Edits to a nanobody modelled against a molybdopterin synthase sulfur carrier subunit

The binder covered a largely hydrophobic surface on the molybdopterin synthase sulfur carrier subunit from Alphaproteobacteria, formed by strands, neighbouring loops and the C-terminal tail. All structures and effects on binding described here were computed, and none was measured.

Target sequence: MIRVEVNMHGNLRRFLPDGVGSIQLDLPDGTTVINVIDSLSAEHEVWLASIGDMVVPLSAEVKDGAELNFFPYLEGG

Starting nanobody sequence: QVQLVESGGGSVQAGGSLRLSCAASGYLSRNTIIAWFRQAPGKGDERVAVILPSVDRTNYADSVKGRFTISQDNAKNTVYLQMNSLKPEDTALYYCASGDIFAGDRDFDNWGQGTQVTVSS

Folding the sequences together gives this model.
């Protein structure tokens, strides 16, 4: 199991409980960024993902202790 | 410091096309985003397209999806906005800006002077 911090930016906060900006998740080893997005029911809503300050493809593997950031598509100004 | 210079604006009839350029000079980090904004008379600013040049990822406002394309030429540090199927409501001052993707949606650090686009019916 790995432990990951997920930070939702902008209107993506609506996919977390009570609209909080971040949560901690315990996930299986080998989990990818797209697996995390799907587990939060946010598929098709994420424009970009980063681990720390490094933008990564959605296919990237997530490691224990990672700080994930998800950014939304443009939707009204 | 990043400096931005726009060009390519002008007048065109509805249904026409224009290509805007945003030449960037200075340092670009891997987290730098470049966006095109427009301001129509009597309206607030609208962010119409954005690109993260380091990974060539793009995103568009619904009002321009399918008609506008943002792109880049890495060798020239230039970002383009190809505007097709132009409508009179696209008439605006178009300008580019750069910022850091983590800084939030209103914290662009550098702004160009703008280039006027006028679409007549």
């Amino acid at each position: 199991m790995i432990r990951v911090e997920v930070n939702m930016h902008g209107n993506l906060r609506r996919f977390l409980p009570d609209g909080v900006g971040s949560i901690q998740l315990d996930l299986p080893d080998g989990t990818t960024v797209i697996n995390v997005i799907d587990s939060l029911s946010a598929e098709h809503e994420v424009w970009l993902a980063s681990i720390g300050d490094m933008v990564v493809p959605l296919s990237a593997e997530v490691k224990d202790g990672a700080e994930l950031n998800f950014f939304p598509y443009l939707e009204g100004g | 410091q990043v400096q931005l210079v726009e060009s390519g604006g002008g007048s065109v009839q509805a249904g026409g096309s224009l290509r805007l350029s945003c030449a960037a000079s200075g340092y670009l980090s891997r987290n730098t985003i470049i966006a095109w904004f427009r301001q129509a008379p009597g309206k607030g600013d609208e962010r119409v397209a954005v690109i993260l040049p380091s990974v060539d990822r793009t995103n568009y406002a619904d009002s321009v999806k399918g008609r506008f394309t943002i792109s880049q030429d890495n060798a020239k540090n230039t970002v383009y906005l190809q505007m097709n199927s132009l409508k009179p409501e696209d008439t605006a001052l178009y300008y580019c800006a750069s910022g850091d993707i983590f800084a939030g949606d209103r914290d662009f650090d550098n702004w160009g002077q703008g280039t006027q686009v006028t679409v007549s019916s």

Residues are numbered sequentially along each chain, without an antibody numbering scheme. At the start, the binder's CDR2 lay across target Trp47, Leu48, Val55, Tyr73 and Leu74, while CDR3 covered target Asp53, Asn69 and Phe71. Binder Arg30 in CDR1 touched target Met54, and framework Arg47 met target Leu74. Each variant was made from and compared with the working design, the best found up to that point, which was initially the starting nanobody.

Ile101Pro, in CDR3, gave a much lower predicted affinity. The isoleucine had rested against target Phe71, and the variant could not be placed reliably on the target. Proline shortens the side chain and restricts the backbone, which this version of the loop may have tolerated poorly.

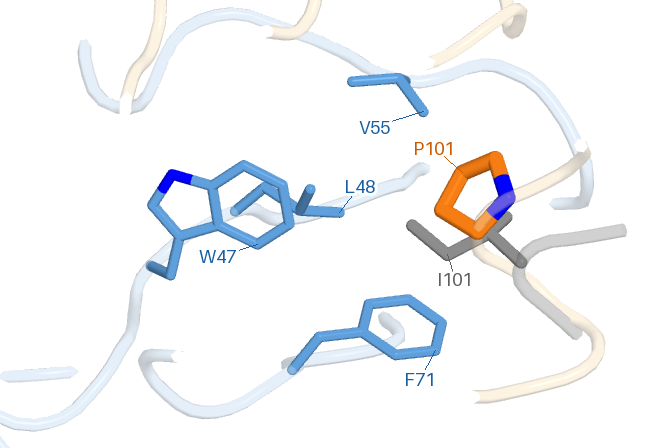
Binder Ile101Pro, with the old side chain gray, the new one orange, and target Trp47, Leu48, Val55 and Phe71 blue. Here and below, any dashes link polar atoms that lie close in one sampled model; a bond that most other predictions lack is treated as absent in the text.

Asn59Ser+Ile101Pro was also predicted to bind far worse. Asn59 in CDR2 had lain against target Trp47, Tyr73 and Leu74. Again no dependable binding arrangement emerged, so the smaller serine did not rescue the proline.

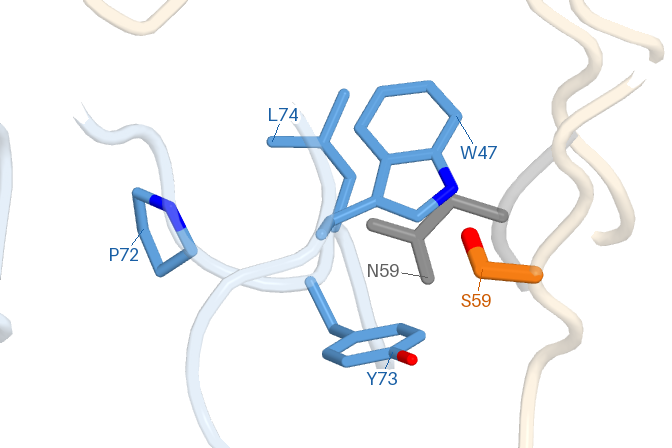
Binder Asn59Ser with target Trp47, Tyr73 and Leu74.

Val50Gly+Leu52Phe underperformed in silico. In CDR2, Val50 had contacted target Trp47 and Leu74, and Leu52 had contacted target Leu48 and Val55. The variant's position was uncertain. Glycine may have left a gap or phenylalanine may have crowded the surface, but the two effects could not be separated.

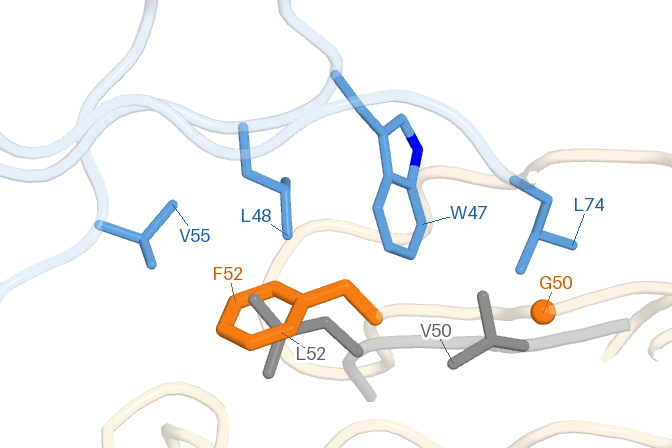
Binder Val50Gly+Leu52Phe with target Trp47, Leu48, Val55 and Leu74.

With Phe102Gly, predicted affinity was lower. This CDR3 ring had covered target Asp53, Asn69 and Phe71, and without it the complex was not modelled with confidence. The starting interface apparently relied on that packing.

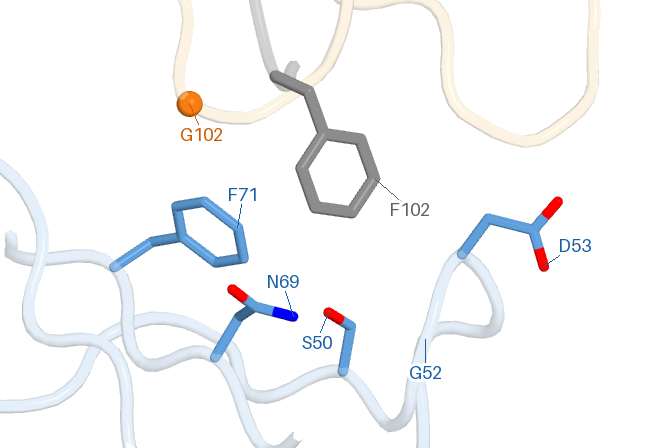
Binder Phe102Gly with target Asp53, Asn69 and Phe71.

Thr32Lys+Leu52Ala+Asn59Ser was expected to be a stronger binder and became the working design. Ala52 kept leucine's contact with target Leu48 but no longer reached target Val55. Ser59 retained asparagine's packing and added a hydrogen bond to the backbone of target Leu74. Position 32 in CDR1 made no consistent contact before or after. Its neighbours did engage: binder Asn31 touched target Val55 and hydrogen-bonded to its backbone, and binder Ile33 met target Trp47. Smaller CDR2 side chains may have let the binder sit closer, although this variant alone could not apportion the credit.

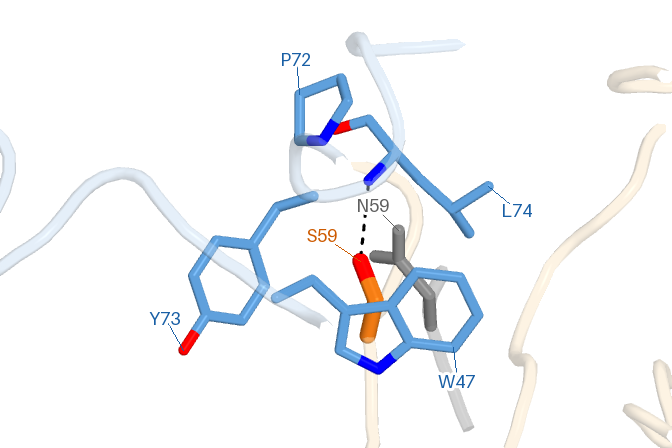
Binder Asn59Ser with target Trp47, Tyr73 and Leu74.

Thr58Ile+Ile101Pro was predicted to bind better, and both edits were carried forward. In CDR2, Thr58 had hydrogen-bonded through its backbone to target Trp47, whereas Ile58 only grazed target Trp47 and Tyr73. Pro101 kept contact with target Leu48 and Phe71 but gave up isoleucine's contact with Trp47. Binder Asn31 also lost its packing against target Val55, and binder Phe102 left target Asp53. These losses do not explain the gain. The proline that had been so costly in the starting design was now accommodated, suggesting that its effect depended on the surrounding residues.

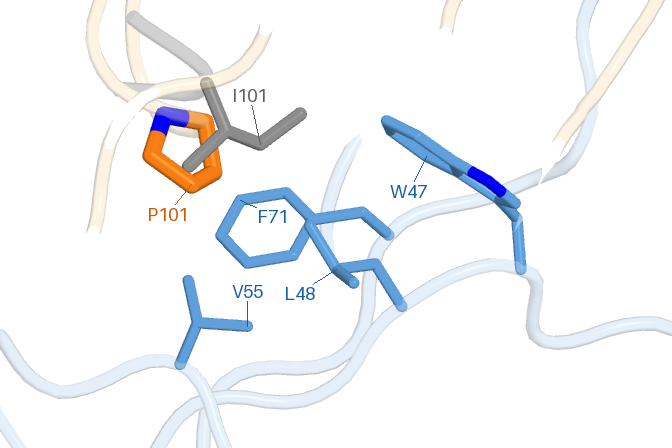
Binder Ile101Pro with target Trp47, Leu48, Val55 and Phe71.

Ser54Arg+Arg57Asn, both in CDR2, lowered predicted affinity. Ser54 had only brushed target Val55, whereas Arg54 lay against target Met54 and Val55 and hydrogen-bonded to the Val55 backbone. Asn57 preserved the hydrogen bonds to target Trp47 and the packing against Trp47 and Leu48, but lost arginine's bonds to the target Val46 backbone and Tyr73, along with its contact with target Leu58. The shorter reach at position 57 plausibly outweighed the additions at 54.

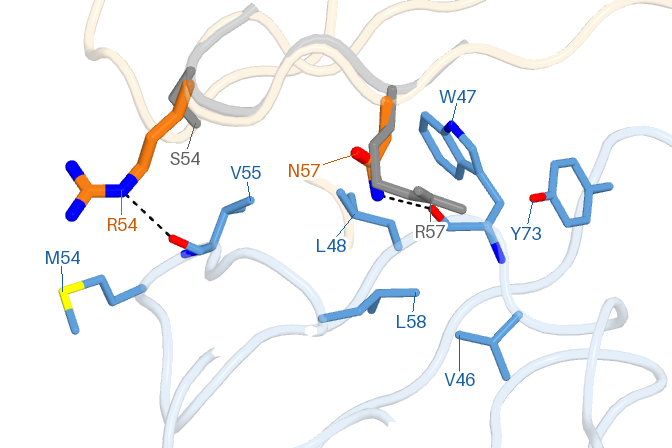
Binder Ser54Arg+Arg57Asn with target Val46, Trp47, Met54, Val55, Leu58 and Tyr73.

Ser59Asn, a return to the starting residue, was expected to be a much weaker binder. Asparagine still touched target Trp47 and Tyr73, but the hydrogen bond to the target Leu74 backbone disappeared. So did the bond from the binder Arg57 backbone to target Trp47 and the contact of framework Asp62 with target Gly76, while binder Pro101 moved from target Leu48 to Val55. This single edit showed that serine mattered here, probably because its small hydroxyl group could reach the tail's backbone without displacing its neighbours.

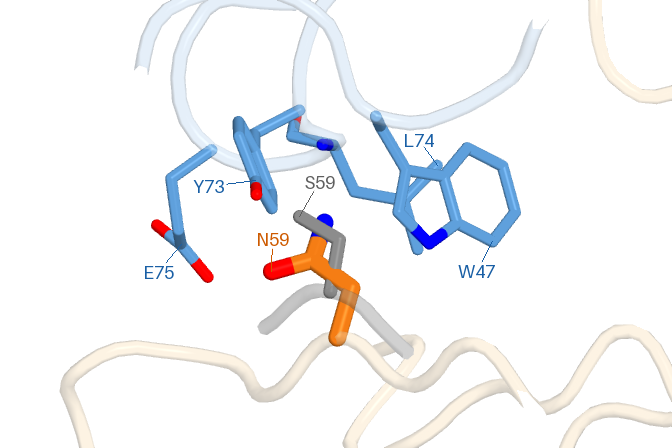
Binder Ser59Asn with target Trp47, Tyr73, Leu74 and Glu75.

Ala52Met underperformed by a wide margin in silico. Methionine kept alanine's contact with target Leu48 and extended to target Val55, but the binder shifted. Binder Arg47 gained a hydrogen bond to the target Glu75 backbone, and binder Phe102 reached target Ser50 and Asp53. In exchange, binder Asn31 lost its bond to target Val55, while binder Ile33 lost its packing and Arg57 its main-chain bond with target Trp47. The longer side chain seems to have wedged the binder out of its close fit.

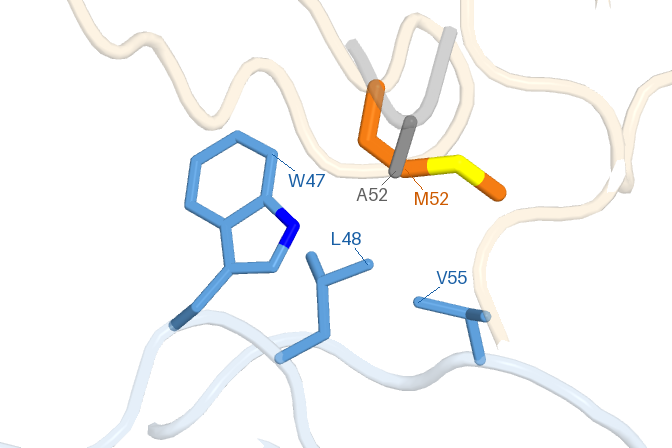
Binder Ala52Met with target Trp47, Leu48 and Val55.

Phe102Gly, applied to the current working design, raised predicted affinity and was kept. The ring had contacted target His9, Asn69 and Phe71, whereas glycine scarcely reached Phe71. Contacts alone do not account for this reversal of the earlier result. With CDR1 and CDR2 now engaged differently, the ring may have become dispensable, and a flexible glycine may have eased the loop beside Pro101.

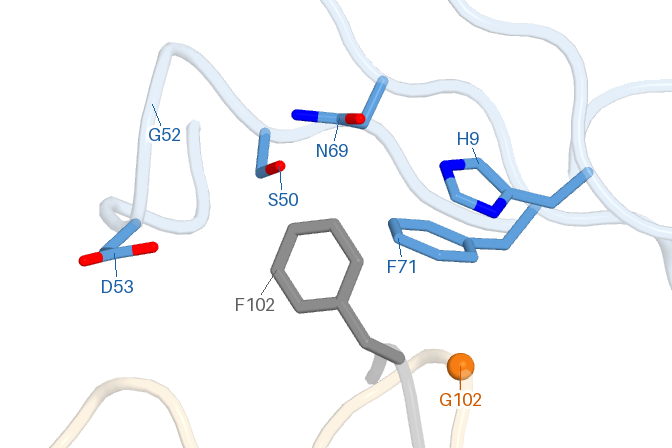
Binder Phe102Gly with target His9, Asn69 and Phe71.

Ala52Glu was predicted to bind much worse, and no reliable complex was obtained. Alanine had sat against target Leu48. Glutamate would bring both bulk and a charge into that hydrophobic site, where shedding water from a carboxylate is likely to be costly.

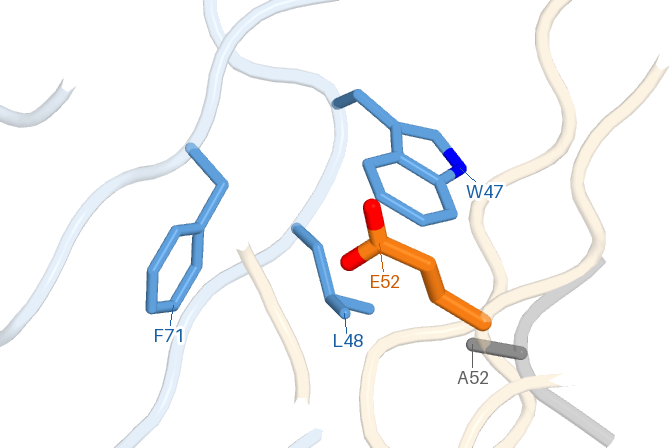
Binder Ala52Glu, laid onto the earlier design's pose, with target Trp47, Leu48 and Phe71.

For Val55Gly+Gly102Tyr, predicted affinity was far lower, and the binder's placement was uncertain. Binder Val55 in CDR2 had covered target Val55, Val56 and Pro57, packing that glycine cannot supply. Tyrosine also restored a ring at position 102, near target Phe71, where removing one had helped. Either edit could have been responsible.

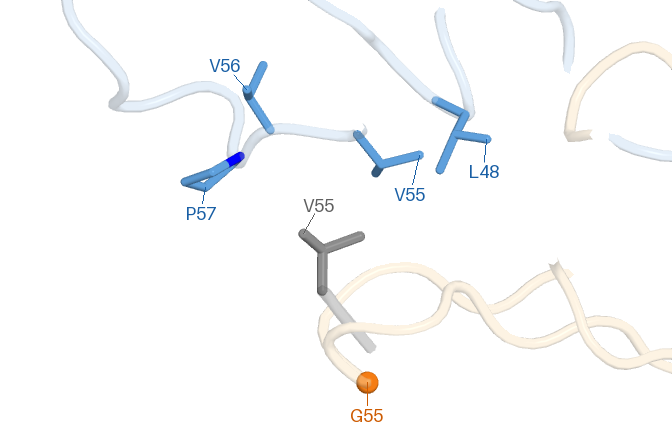
Binder Val55Gly with target Leu48, Val55, Val56 and Pro57.

Ile33Tyr was expected to be a far weaker binder. The CDR1 isoleucine had leaned on target Trp47, and the variant had no convincing binding arrangement. Although aromatic rings can stack, tyrosine was probably too large for the space beside this tryptophan.

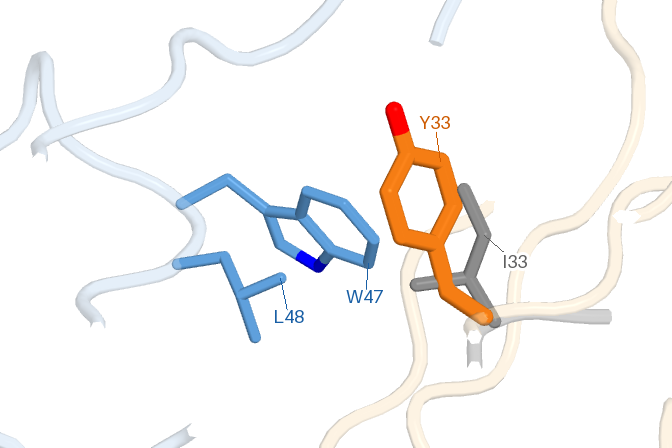
Binder Ile33Tyr with target Trp47 and Leu48.

Ala52Val+Ile58Val+Pro101Arg underperformed severely in silico and could not be positioned with confidence. Ile58 had been marginal to the interface, but Ala52 and Pro101 had both contacted target Leu48, with Pro101 also meeting target Phe71. A branched side chain at 52 or a long, charged one at 101 could have disrupted that patch, though no edit was isolated.

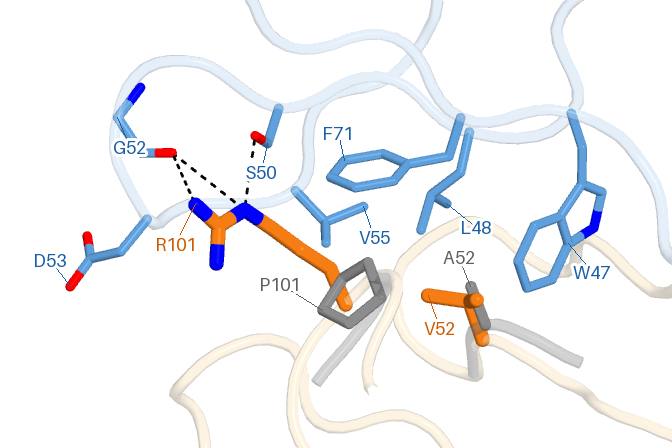
Binder Ala52Val+Pro101Arg with target Trp47, Leu48, Val55 and Phe71.

Pro101Leu sharply lowered predicted affinity. Leucine kept the contact with target Phe71 but exchanged target Leu48 for Val55, which binder Asn31 now also packed against. Hydrophobicity alone was therefore insufficient. In this working design, proline's compact ring or its restraint of the loop appeared to matter.

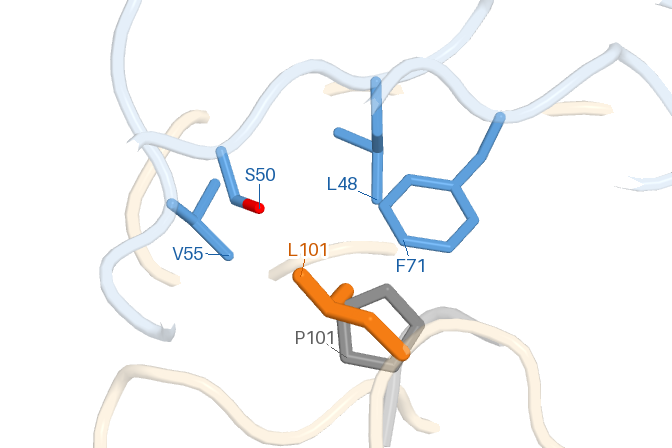
Binder Pro101Leu with target Leu48, Val55 and Phe71.

Val55Lys was predicted to bind far worse, with no dependable placement of the binder. The valine had fitted against target Val55, Val56 and Pro57. These nonpolar side chains offer no partner for a positive charge, which may explain why the long, flexible lysine was a poor substitute.

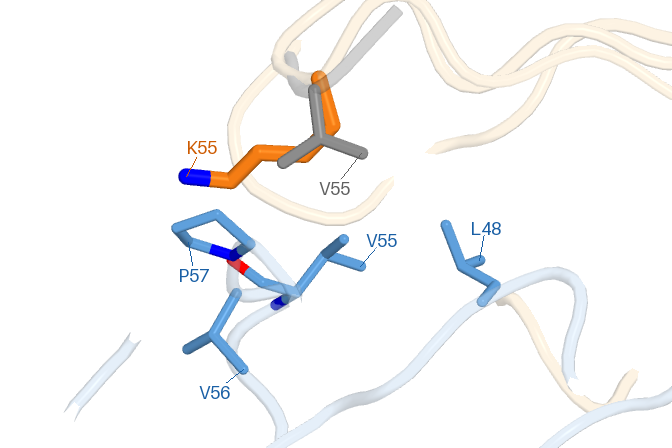
Binder Val55Lys with target Val55, Val56 and Pro57.

Asn31Met left predicted affinity about the same, and the working design was retained. The CDR1 asparagine had hydrogen-bonded to the backbones of target Asp53 and Val55 and touched target Met54. Methionine made no lasting contact, but binder Lys32 now lay against target Val55. That packing may have compensated, or the original bonds may have contributed little.

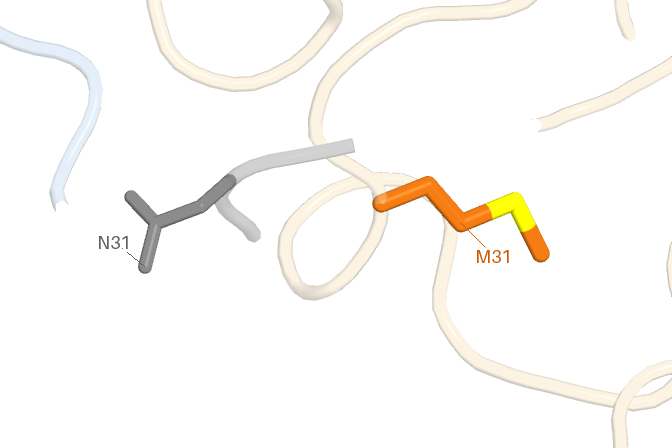
Binder Asn31Met, with the old binder laid onto the new pose and no target residue close enough to be drawn.

Arg57Met was expected to be a weaker binder. Methionine kept the main-chain hydrogen bond and packing with target Trp47 and touched target Leu48 instead of Leu58. It could not reproduce arginine's bonds to target Tyr73 and the Val46 and Trp47 backbones. Binder Asp62 also left target Gly76, and both it and framework Glu46 lay near the similarly charged target Glu75. Together with the asparagine variant, this suggested that position 57 needed both length and hydrogen-bond donors.

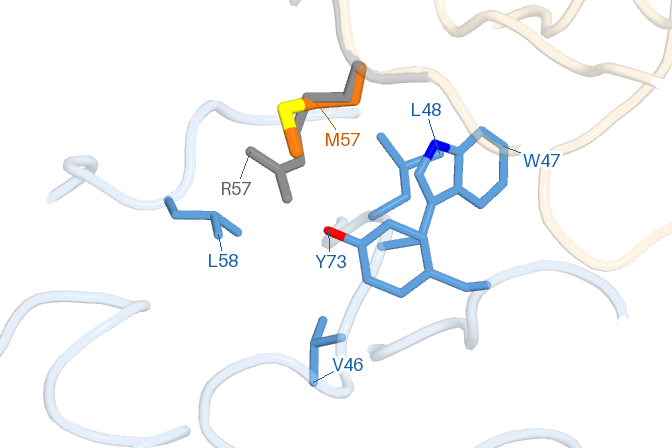
Binder Arg57Met with target Val46, Trp47, Leu48, Leu58 and Tyr73.

Ser54Tyr+Val55Ile+Ile58Phe gave a much lower predicted affinity. The new rings at 54 and 58 remained as peripheral as the residues they replaced, near target Val55 and near target Trp47 and Tyr73, respectively. Ile55 kept valine's contacts and added target Leu48, but the binder Arg57 backbone lost its bond to target Trp47. The combined bulk may have distorted CDR2, with no single edit clearly at fault.

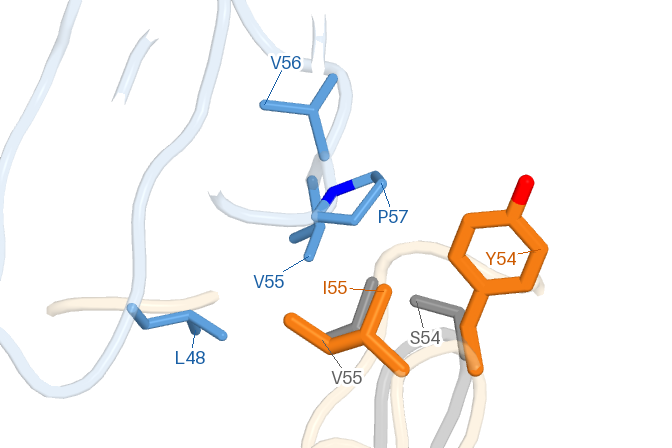
Binder Ser54Tyr+Val55Ile with target Leu48, Val55, Val56 and Pro57.

The best design overall carried Thr32Lys+Leu52Ala+Thr58Ile+Asn59Ser+Ile101Pro+Phe102Gly. It was predicted to bind far better than the starting nanobody, and its interface was modelled with confidence.

Final nanobody sequence: QVQLVESGGGSVQAGGSLRLSCAASGYLSRNKIIAWFRQAPGKGDERVAVIAPSVDRISYADSVKGRFTISQDNAKNTVYLQMNSLKPEDTALYYCASGDPGAGDRDFDNWGQGTQVTVSS

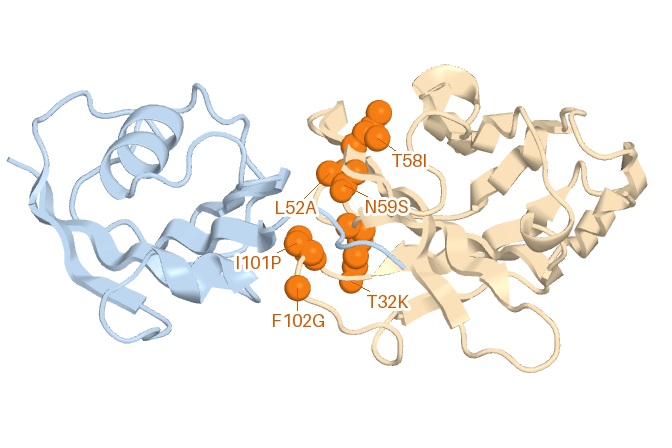
The final complex, with the target pale blue, the binder pale orange, and side chains that differ from the start shown as orange spheres.

The predictions favored a close fit around target Trp47 and Leu48, with binder Ile33 and Val50 against the tryptophan and a small alanine at 52 against the leucine. They favored a compact hydrophobic valine at binder position 55 over target Val55, Val56 and Pro57. The polar anchors were binder Arg57, reaching target Tyr73 and the Val46 and Trp47 backbones, and binder Ser59, reaching the target Leu74 backbone. In CDR3, Pro101 over target Leu48 and Phe71, followed by Gly102, was preferred only after other positions had changed.

The predictions argued against bulk or charge at binder position 52, tyrosine at 33, lysine at 55, replacing Arg57 and, in the improved interface, asparagine at 59 or leucine at 101. Position 31 tolerated methionine. Overall, they favored side chains sized to preserve the hydrogen bonds to the target's backbone over larger ones that merely touched more of its surface.